User: The target is acylphosphatase: MKKRLEAKVYGRVQVVMFRDFTQRNARKLGLTGFARNETDGTVWVVAEGEEEKLKLLLAKLNRGPMFARVEEVEIEWKEPSGKFRDFAIEYAN
The starting antibody Fv is: VH: QVQLVQSGAEVKKPGASVKVSCKASGYTFTDFAIHWVRQAPGQGLEWMGYIDPRSGRTKYNEKFKGKATMTSDTSASTAYMELSSLRSDDTAVYYCARRLGPHATAFGYWGQGTTVTVSS VL: DIVMTQSPSTLSASVGDRVTITCKASQSILAELAWYQQKPGKAPKLLISDASTLQSGVPSRFSGSGSGTEFTLTISSLQPDDFATYFCQQGLVTPRTFGQGTKLEIK

Modelled complex:
Amino acid sequence: MKKRLEAKVYGRVQVVMFRDFTQRNARKLGLTGFARNETDGTVWVVAEGEEEKLKLLLAKLNRGPMFARVEEVEIEWKEPSGKFRDFAIEYAN
Amino acid sequence: QVQLVQSGAEVKKPGASVKVSCKASGYTFTDFAIHWVRQAPGQGLEWMGYIDPRSGRTKYNEKFKGKATMTSDTSASTAYMELSSLRSDDTAVYYCARRLGPHATAFGYWGQGTTVTVSS
Amino acid sequence: DIVMTQSPSTLSASVGDRVTITCKASQSILAELAWYQQKPGKAPKLLISDASTLQSGVPSRFSGSGSGTEFTLTISSLQPDDFATYFCQQGLVTPRTFGQGTKLEIK
Repeated sequence: MKKRLEAKVYGRVQVVMFRDFTQRNARKLGLTGFARNETDGTVWVVAEGEEEKLKLLLAKLNRGPMFARVEEVEIEWKEPSGKFRDFAIEYAN
Repeated sequence: QVQLVQSGAEVKKPGASVKVSCKASGYTFTDFAIHWVRQAPGQGLEWMGYIDPRSGRTKYNEKFKGKATMTSDTSASTAYMELSSLRSDDTAVYYCARRLGPHATAFGYWGQGTTVTVSS
Repeated sequence: DIVMTQSPSTLSASVGDRVTITCKASQSILAELAWYQQKPGKAPKLLISDASTLQSGVPSRFSGSGSGTEFTLTISSLQPDDFATYFCQQGLVTPRTFGQGTKLEIK
């Protein structure tokens, strides 16, 4: 029942500890993958694990950390790659 | 108190356009997106999309792409929705709405609605 | 899109009755569900967020329950002010989607 969730998070979501928030919640849920700030001001999230746990992460992404304002989380469901061993914060170029 | 006040009812002919306004007060206008929701006569509610006045970003329900254009004027604390190439099936009440708070997904604040009637 | 299906479409009841309206989601939305009340010619009014959180100023006779795919709105003792149309709405994914509505009528 492992799945892959790809999410693009819109709103006031950079420079508000969003990636740290995502990593902490993903790790608690046993999910692997990464979160990355994008140049268009969004946060890109890739997470793999049990579908129910991925939906719990999605609910957290819709809320965001204290100083975030999330307007939308745009998602796709994919087959898991199996490539991730932890949940990391990635940095764009 | 958060308040959203919409422009008045409009009667239009097919092929025309209409621009509905939504003036916000009681909060910092750039802190929240303005969402638009349609209700055709005797029908349910349909989410149309939003404009984020801080960034100017819009998102449209695919059903309304090409029909609706959402804009805002930060200096007037006002959001707008323009409907183009009106048809009779665009007859509806159009609401603007705002989320209850920064971490809520539900719409806590609604405009009074603007009736748009499209008839020959 | 997540389809939200309400039942019944119309409900006739008397003052003092206990009424229950159900809302089903086409897939799990966890607890990301809101309930709205709408009276003729008026905007919707938010009653309940997050499936069960009653909004300020909403009478305590209203309650919400459920998670996953099935949710209920309950009015424990129906009052004259409660005759309206009720909508559920999911908040987990975009596009936001509403149930088709339940019209609550006086018997």
Where does it sit on the target?

Reply: It covers a helical stretch from target Glu52 to Arg63, the following loop, and strands carrying Tyr10, Arg12 and Arg69 through Ile75. Numbering is sequential along each chain. All structures and binding effects here are computed, not measured.

User: The first trial is heavy-chain Arg99Lys. What happens?

Reply: The arginine forms a salt bridge with target Glu71 and a hydrogen bond to the Val70 backbone. Predicted binding is improved, and the mutation enters the parent sequence, the best design so far. Lysine bonds to the Glu71 backbone instead. Its slimmer tip may fit better, though the contacts alone do not explain the gain.

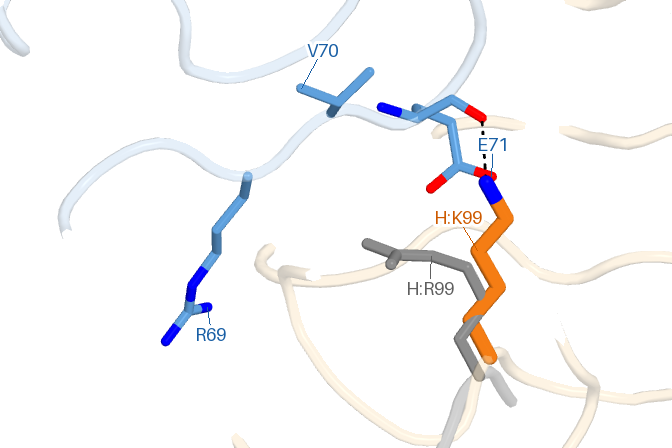
Heavy-chain Arg99Lys, with the old side chain gray, the new one orange, and target Arg69, Val70 and Glu71 blue. The close-ups each come from a single predicted structure, whose polar contacts are dashed; a bond that most other predictions lack is treated as absent in the text.

User: What about heavy-chain Asp52Asn?

Reply: The aspartate has no consistent target contact. The mutation is strongly favored by the calculation and is kept. Asparagine rests against target Glu71 and hydrogen-bonds to it. Glu71 trades heavy-chain Ala33 and His35 for bonds with heavy-chain Tyr50 and Arg57, and that arginine also reaches target Glu74. Replacing a negative charge with a hydrogen-bond donor probably relieves repulsion from this acidic strand.

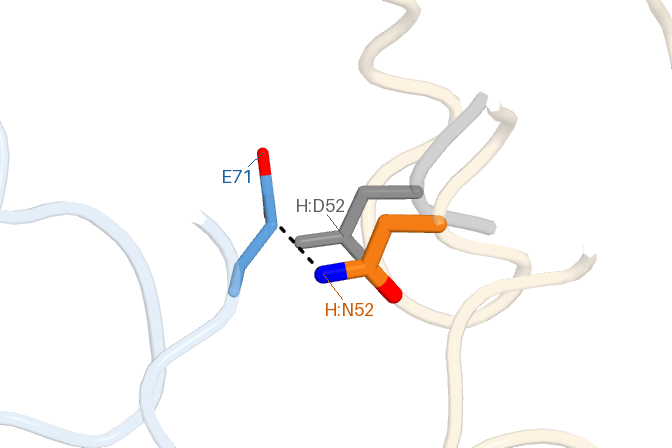
Heavy-chain Asp52Asn beside target Glu71.

User: And heavy-chain Arg57Leu with light-chain Val93Leu?

Reply: The arginine lies against target Tyr10 and pairs with Glu71 and Glu74, while the valine grazes target Leu58 and Ile75. This trial scores far below the parent sequence. Heavy-chain Leu57 still meets Tyr10 and light-chain Leu93 meets Ile75, but the arginine's salt bridges disappear. That is the likely cost, although the mutations are not separated.

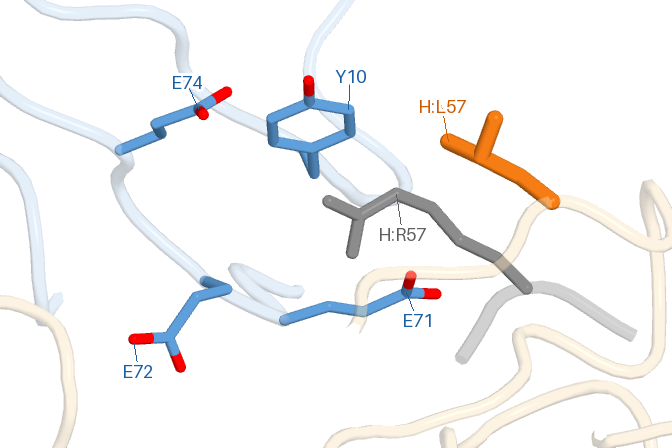
Heavy-chain Arg57Leu with target Tyr10, Glu71, Glu72 and Glu74.

User: How do heavy-chain Tyr50Leu and Arg57Lys fare together?

Reply: The tyrosine hydrogen-bonds to target Glu71 and lies against it and Glu72; the arginine spans Tyr10, Glu71 and Glu74. Predicted binding is greatly reduced. Leucine retains only Glu72, and lysine merely brushes target Asp40. Positive charge alone may not replace arginine's reach and flat tip, but losing the aromatic ring could also be responsible.

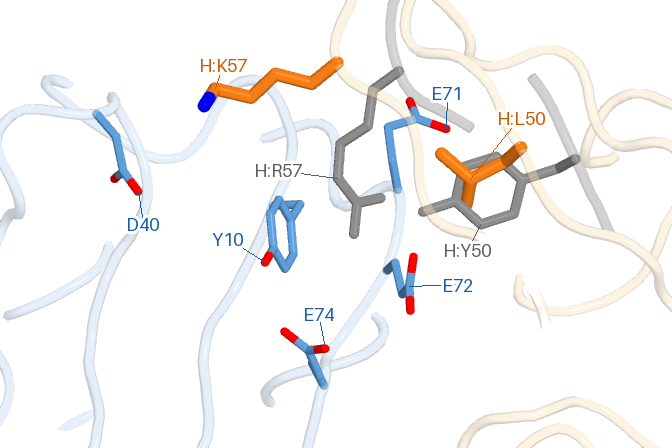
Heavy-chain Tyr50Leu and Arg57Lys with target Tyr10, Asp40, Glu71, Glu72 and Glu74.

User: What does light-chain Leu30Tyr do?

Reply: The leucine nestles against target Glu52, Lys55 and Leu56. The calculation strongly disfavors the mutation. Tyrosine sits farther along the helix, on Leu56 and Ala59, and light-chain Gln27 and Ser28 lose their hydrogen bonds to Lys55. The larger ring seems to displace its own loop.

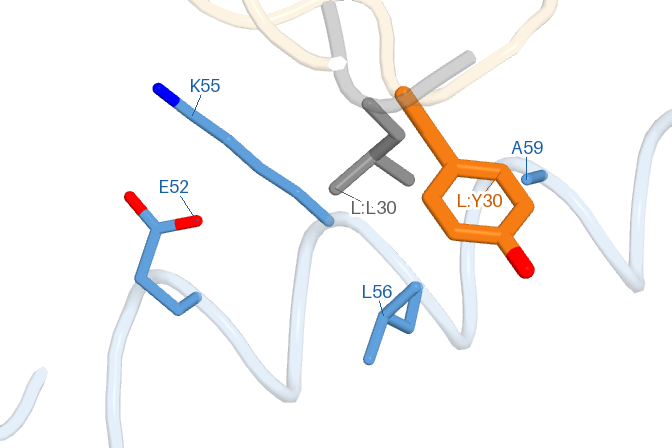
Light-chain Leu30Tyr with target Glu52, Lys55, Leu56 and Ala59.

User: And heavy-chain Pro102Ile?

Reply: The proline rests on target Arg69. This variant scores below the parent sequence. Isoleucine touches the same residue, so the contacts offer no clear cause; proline's rigidity may help shape the loop.

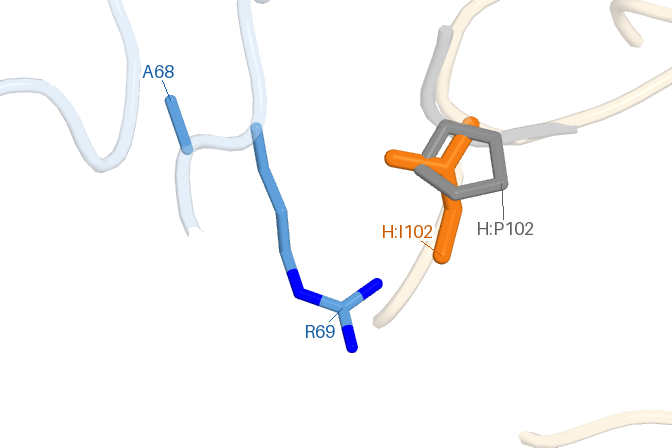
Heavy-chain Pro102Ile near target Ala68 and Arg69.

User: What about light-chain Thr94Asn?

Reply: The threonine touches and hydrogen-bonds to target Glu72. Predicted binding is essentially unchanged, and threonine stays. Asparagine bonds to target Glu72 and Glu74, but heavy-chain Tyr50 loses Glu71 and heavy-chain Arg57 loses Glu74. Gains and losses along the strand plausibly cancel.

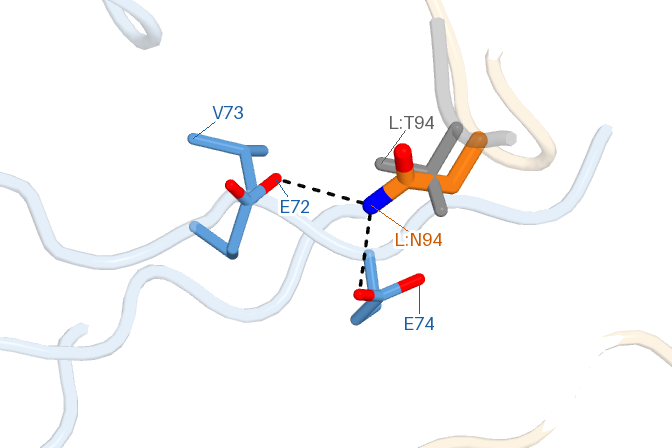
Light-chain Thr94Asn with target Glu72, Val73 and Glu74.

User: How does heavy-chain Thr105Asn compare?

Reply: The threonine only skims target Asn62 and Arg63. The mutation is disfavored by the calculation. Asparagine makes the same faint contacts, which leaves the result unexplained.

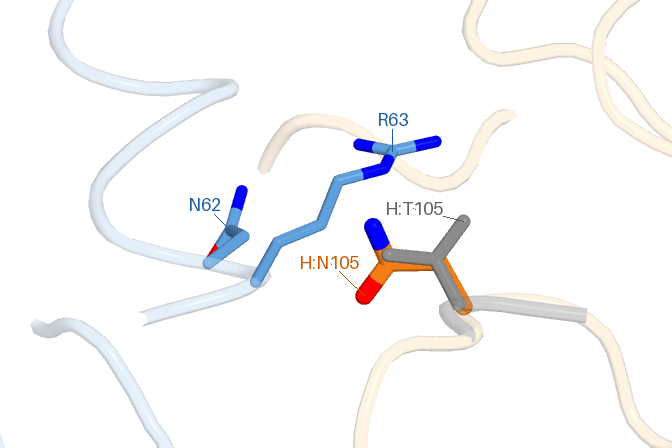
Heavy-chain Thr105Asn near target Asn62 and Arg63.

User: And light-chain Leu92Tyr?

Reply: The leucine fits against target Lys55, Leu58 and Ala59, and its backbone bonds to Asn62. Predicted binding is sharply reduced. Tyrosine keeps most of these contacts and bonds to the Lys55 backbone, but light-chain Gln27, Ser28 and Leu30 lose contacts with that lysine. As at light-chain position 30, an aromatic ring appears to crowd the helix.

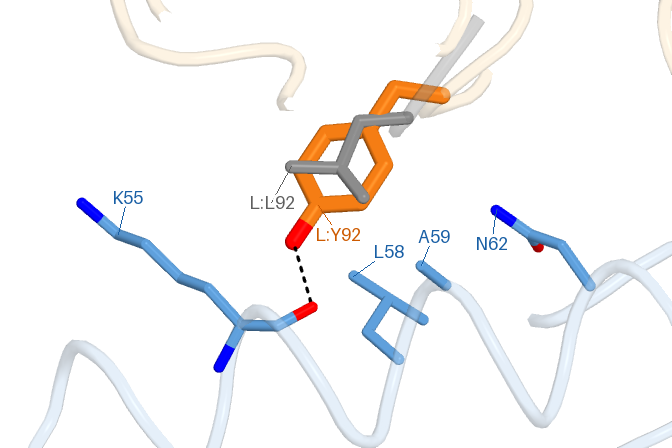
Light-chain Leu92Tyr with target Lys55, Leu58, Ala59 and Asn62.

User: What happens with heavy-chain Asp31Ser and Arg57Pro?

Reply: The aspartate forms a salt bridge with target Arg69, and the arginine engages Tyr10, Glu71 and Glu74. The pair scores far below the parent sequence. Serine reaches Arg69 through a backbone hydrogen bond, proline keeps only Tyr10, and heavy-chain Tyr50 and Asn52 lose their bonds to Glu71. Lost charge pairing at either position, or proline's constraint on the backbone, could account for it.

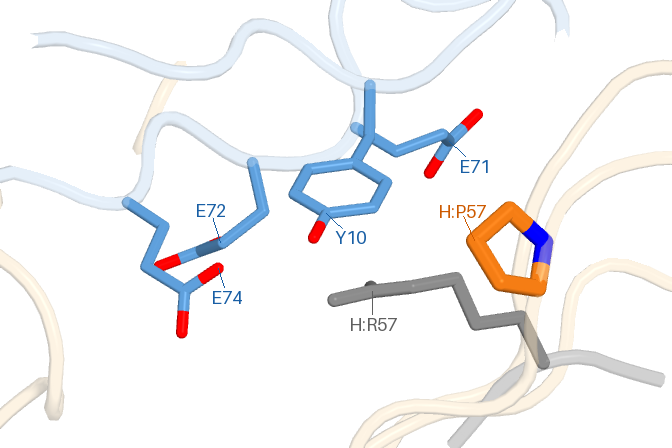
Heavy-chain Arg57Pro with target Tyr10, Glu71, Glu72 and Glu74.

User: And heavy-chain Arg54Glu with light-chain Gly91Glu?

Reply: In the parent sequence this arginine has no lasting target contact, and the glycine just grazes target Asn62. The calculation favors the pair, so both are carried forward. Heavy-chain Glu54 forms a salt bridge with target Arg12, as heavy-chain Asp31 now does, while light-chain Glu91 only brushes target Asn62 and Arg63. Turning repulsion into attraction near Arg12 is a plausible reason, but neither mutation is tried alone.

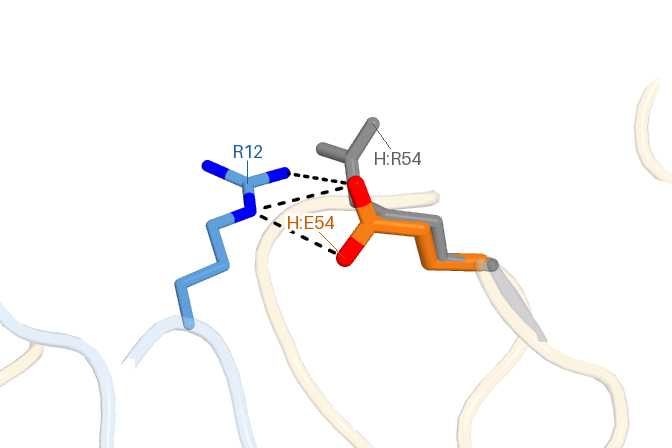
Heavy-chain Arg54Glu beside target Arg12.

User: What about heavy-chain Pro102Asp with light-chain Glu32Leu?

Reply: The proline leans on target Arg69; the glutamate touches target Ala59 and pairs with Arg63. Predicted binding is reduced. Aspartate adds a salt bridge to Arg69, while leucine keeps Ala59 but gives up Arg63. The new pairing apparently cannot offset losing the old one, proline's stiffness, or both.

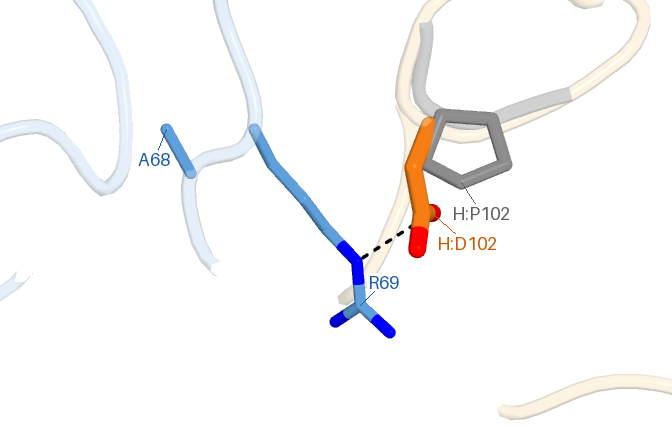
Heavy-chain Pro102Asp near target Ala68 and Arg69.

User: How does light-chain Glu32Trp fare?

Reply: The glutamate again starts against target Ala59, paired with Arg63. The mutation is heavily disfavored by the calculation. Tryptophan covers both residues without a salt bridge, and light-chain Gln27 and Ser28 lose hydrogen bonds to the helix. Both replacements tried here suggest that the negative charge matters, and tryptophan's bulk may add to the cost.

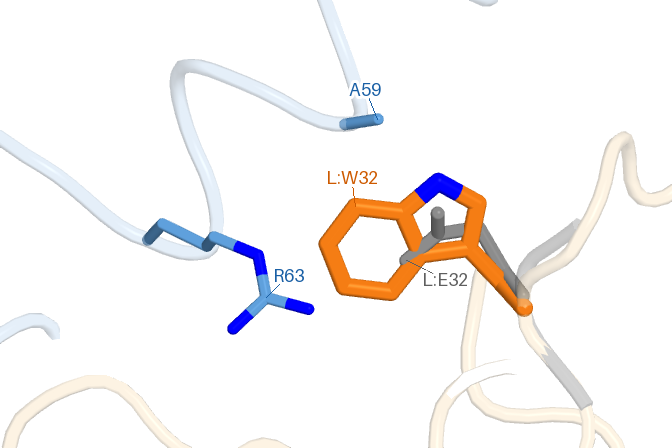
Light-chain Glu32Trp with target Ala59 and Arg63.

User: And heavy-chain His103Asn?

Reply: The histidine hydrogen-bonds to the backbone of target Arg63 and Met66 and lies against Met66. The variant scores about level with the parent sequence, which keeps histidine. Asparagine bonds to the backbone of target Arg63, Gly64 and Pro65, suggesting that either polar side chain can serve this loop.

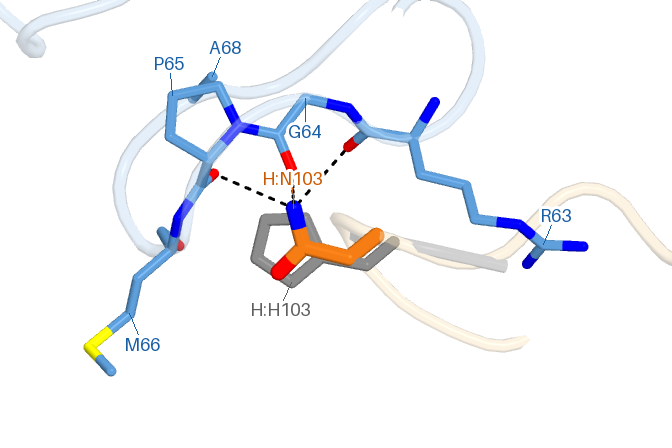
Heavy-chain His103Asn with target Arg63, Gly64, Pro65, Met66 and Ala68.

User: What does heavy-chain Tyr50Phe do?

Reply: The tyrosine lies across target Glu71 and Glu72 and hydrogen-bonds to Glu71. Predicted binding is about unchanged, so tyrosine remains. Phenylalanine preserves the packing without that bond, and heavy-chain Arg57 gains a salt bridge to Glu72. The hydroxyl seems dispensable, perhaps because neighbours compensate.

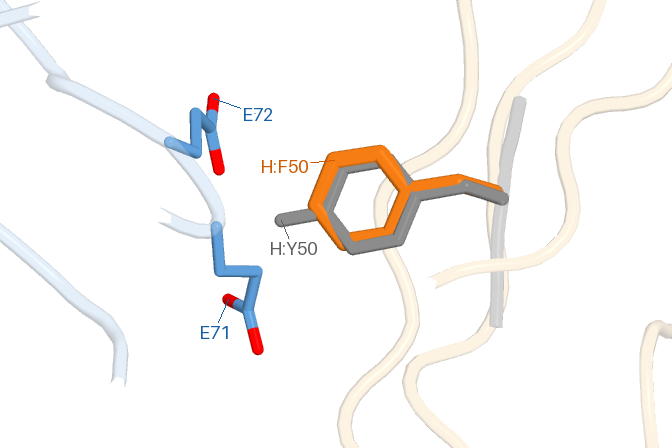
Heavy-chain Tyr50Phe with target Glu71 and Glu72.

User: Which design ranks highest overall?

Reply: The one with heavy-chain Asp52Asn, Arg54Glu and Arg99Lys plus light-chain Gly91Glu. It scores far above the start, and its interface is predicted with confidence.

Its sequence is: VH: QVQLVQSGAEVKKPGASVKVSCKASGYTFTDFAIHWVRQAPGQGLEWMGYINPESGRTKYNEKFKGKATMTSDTSASTAYMELSSLRSDDTAVYYCARKLGPHATAFGYWGQGTTVTVSS VL: DIVMTQSPSTLSASVGDRVTITCKASQSILAELAWYQQKPGKAPKLLISDASTLQSGVPSRFSGSGSGTEFTLTISSLQPDDFATYFCQQELVTPRTFGQGTKLEIK

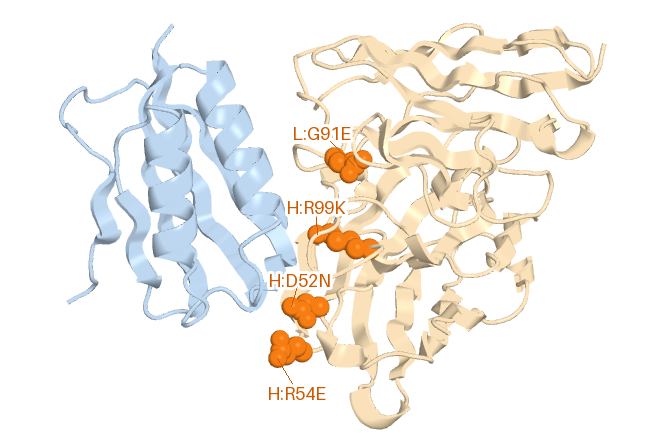
The whole final complex, with the target pale blue, the binder pale orange, and side chains that differ from the start as orange spheres.

User: So what does this target want from a binder?

Reply: The predictions favor matching charge patch by patch. Against target Glu71, Glu72 and Glu74, they favor heavy-chain asparagine over aspartate at 52, lysine over arginine at 99, and probably an aromatic ring at 50 and arginine at 57. Every trial replacing that arginine falls far behind, though each includes another mutation.

The target's arginines appear to suit acidic partners: heavy-chain Asp31 and Glu54 for Arg12, Asp31 again for Arg69, and light-chain Glu32 and Asp50 for Arg63. Along the helix, the predictions favor leucine at light-chain 30 and 92. They also favor keeping heavy-chain Pro102 and Thr105, while tolerating asparagine at heavy-chain 103 and light-chain 94.

They disfavor a negative charge beside target Glu71 and bulky aromatics at light-chain 30, 32 and 92, where a new contact comes at the expense of neighbouring hydrogen bonds.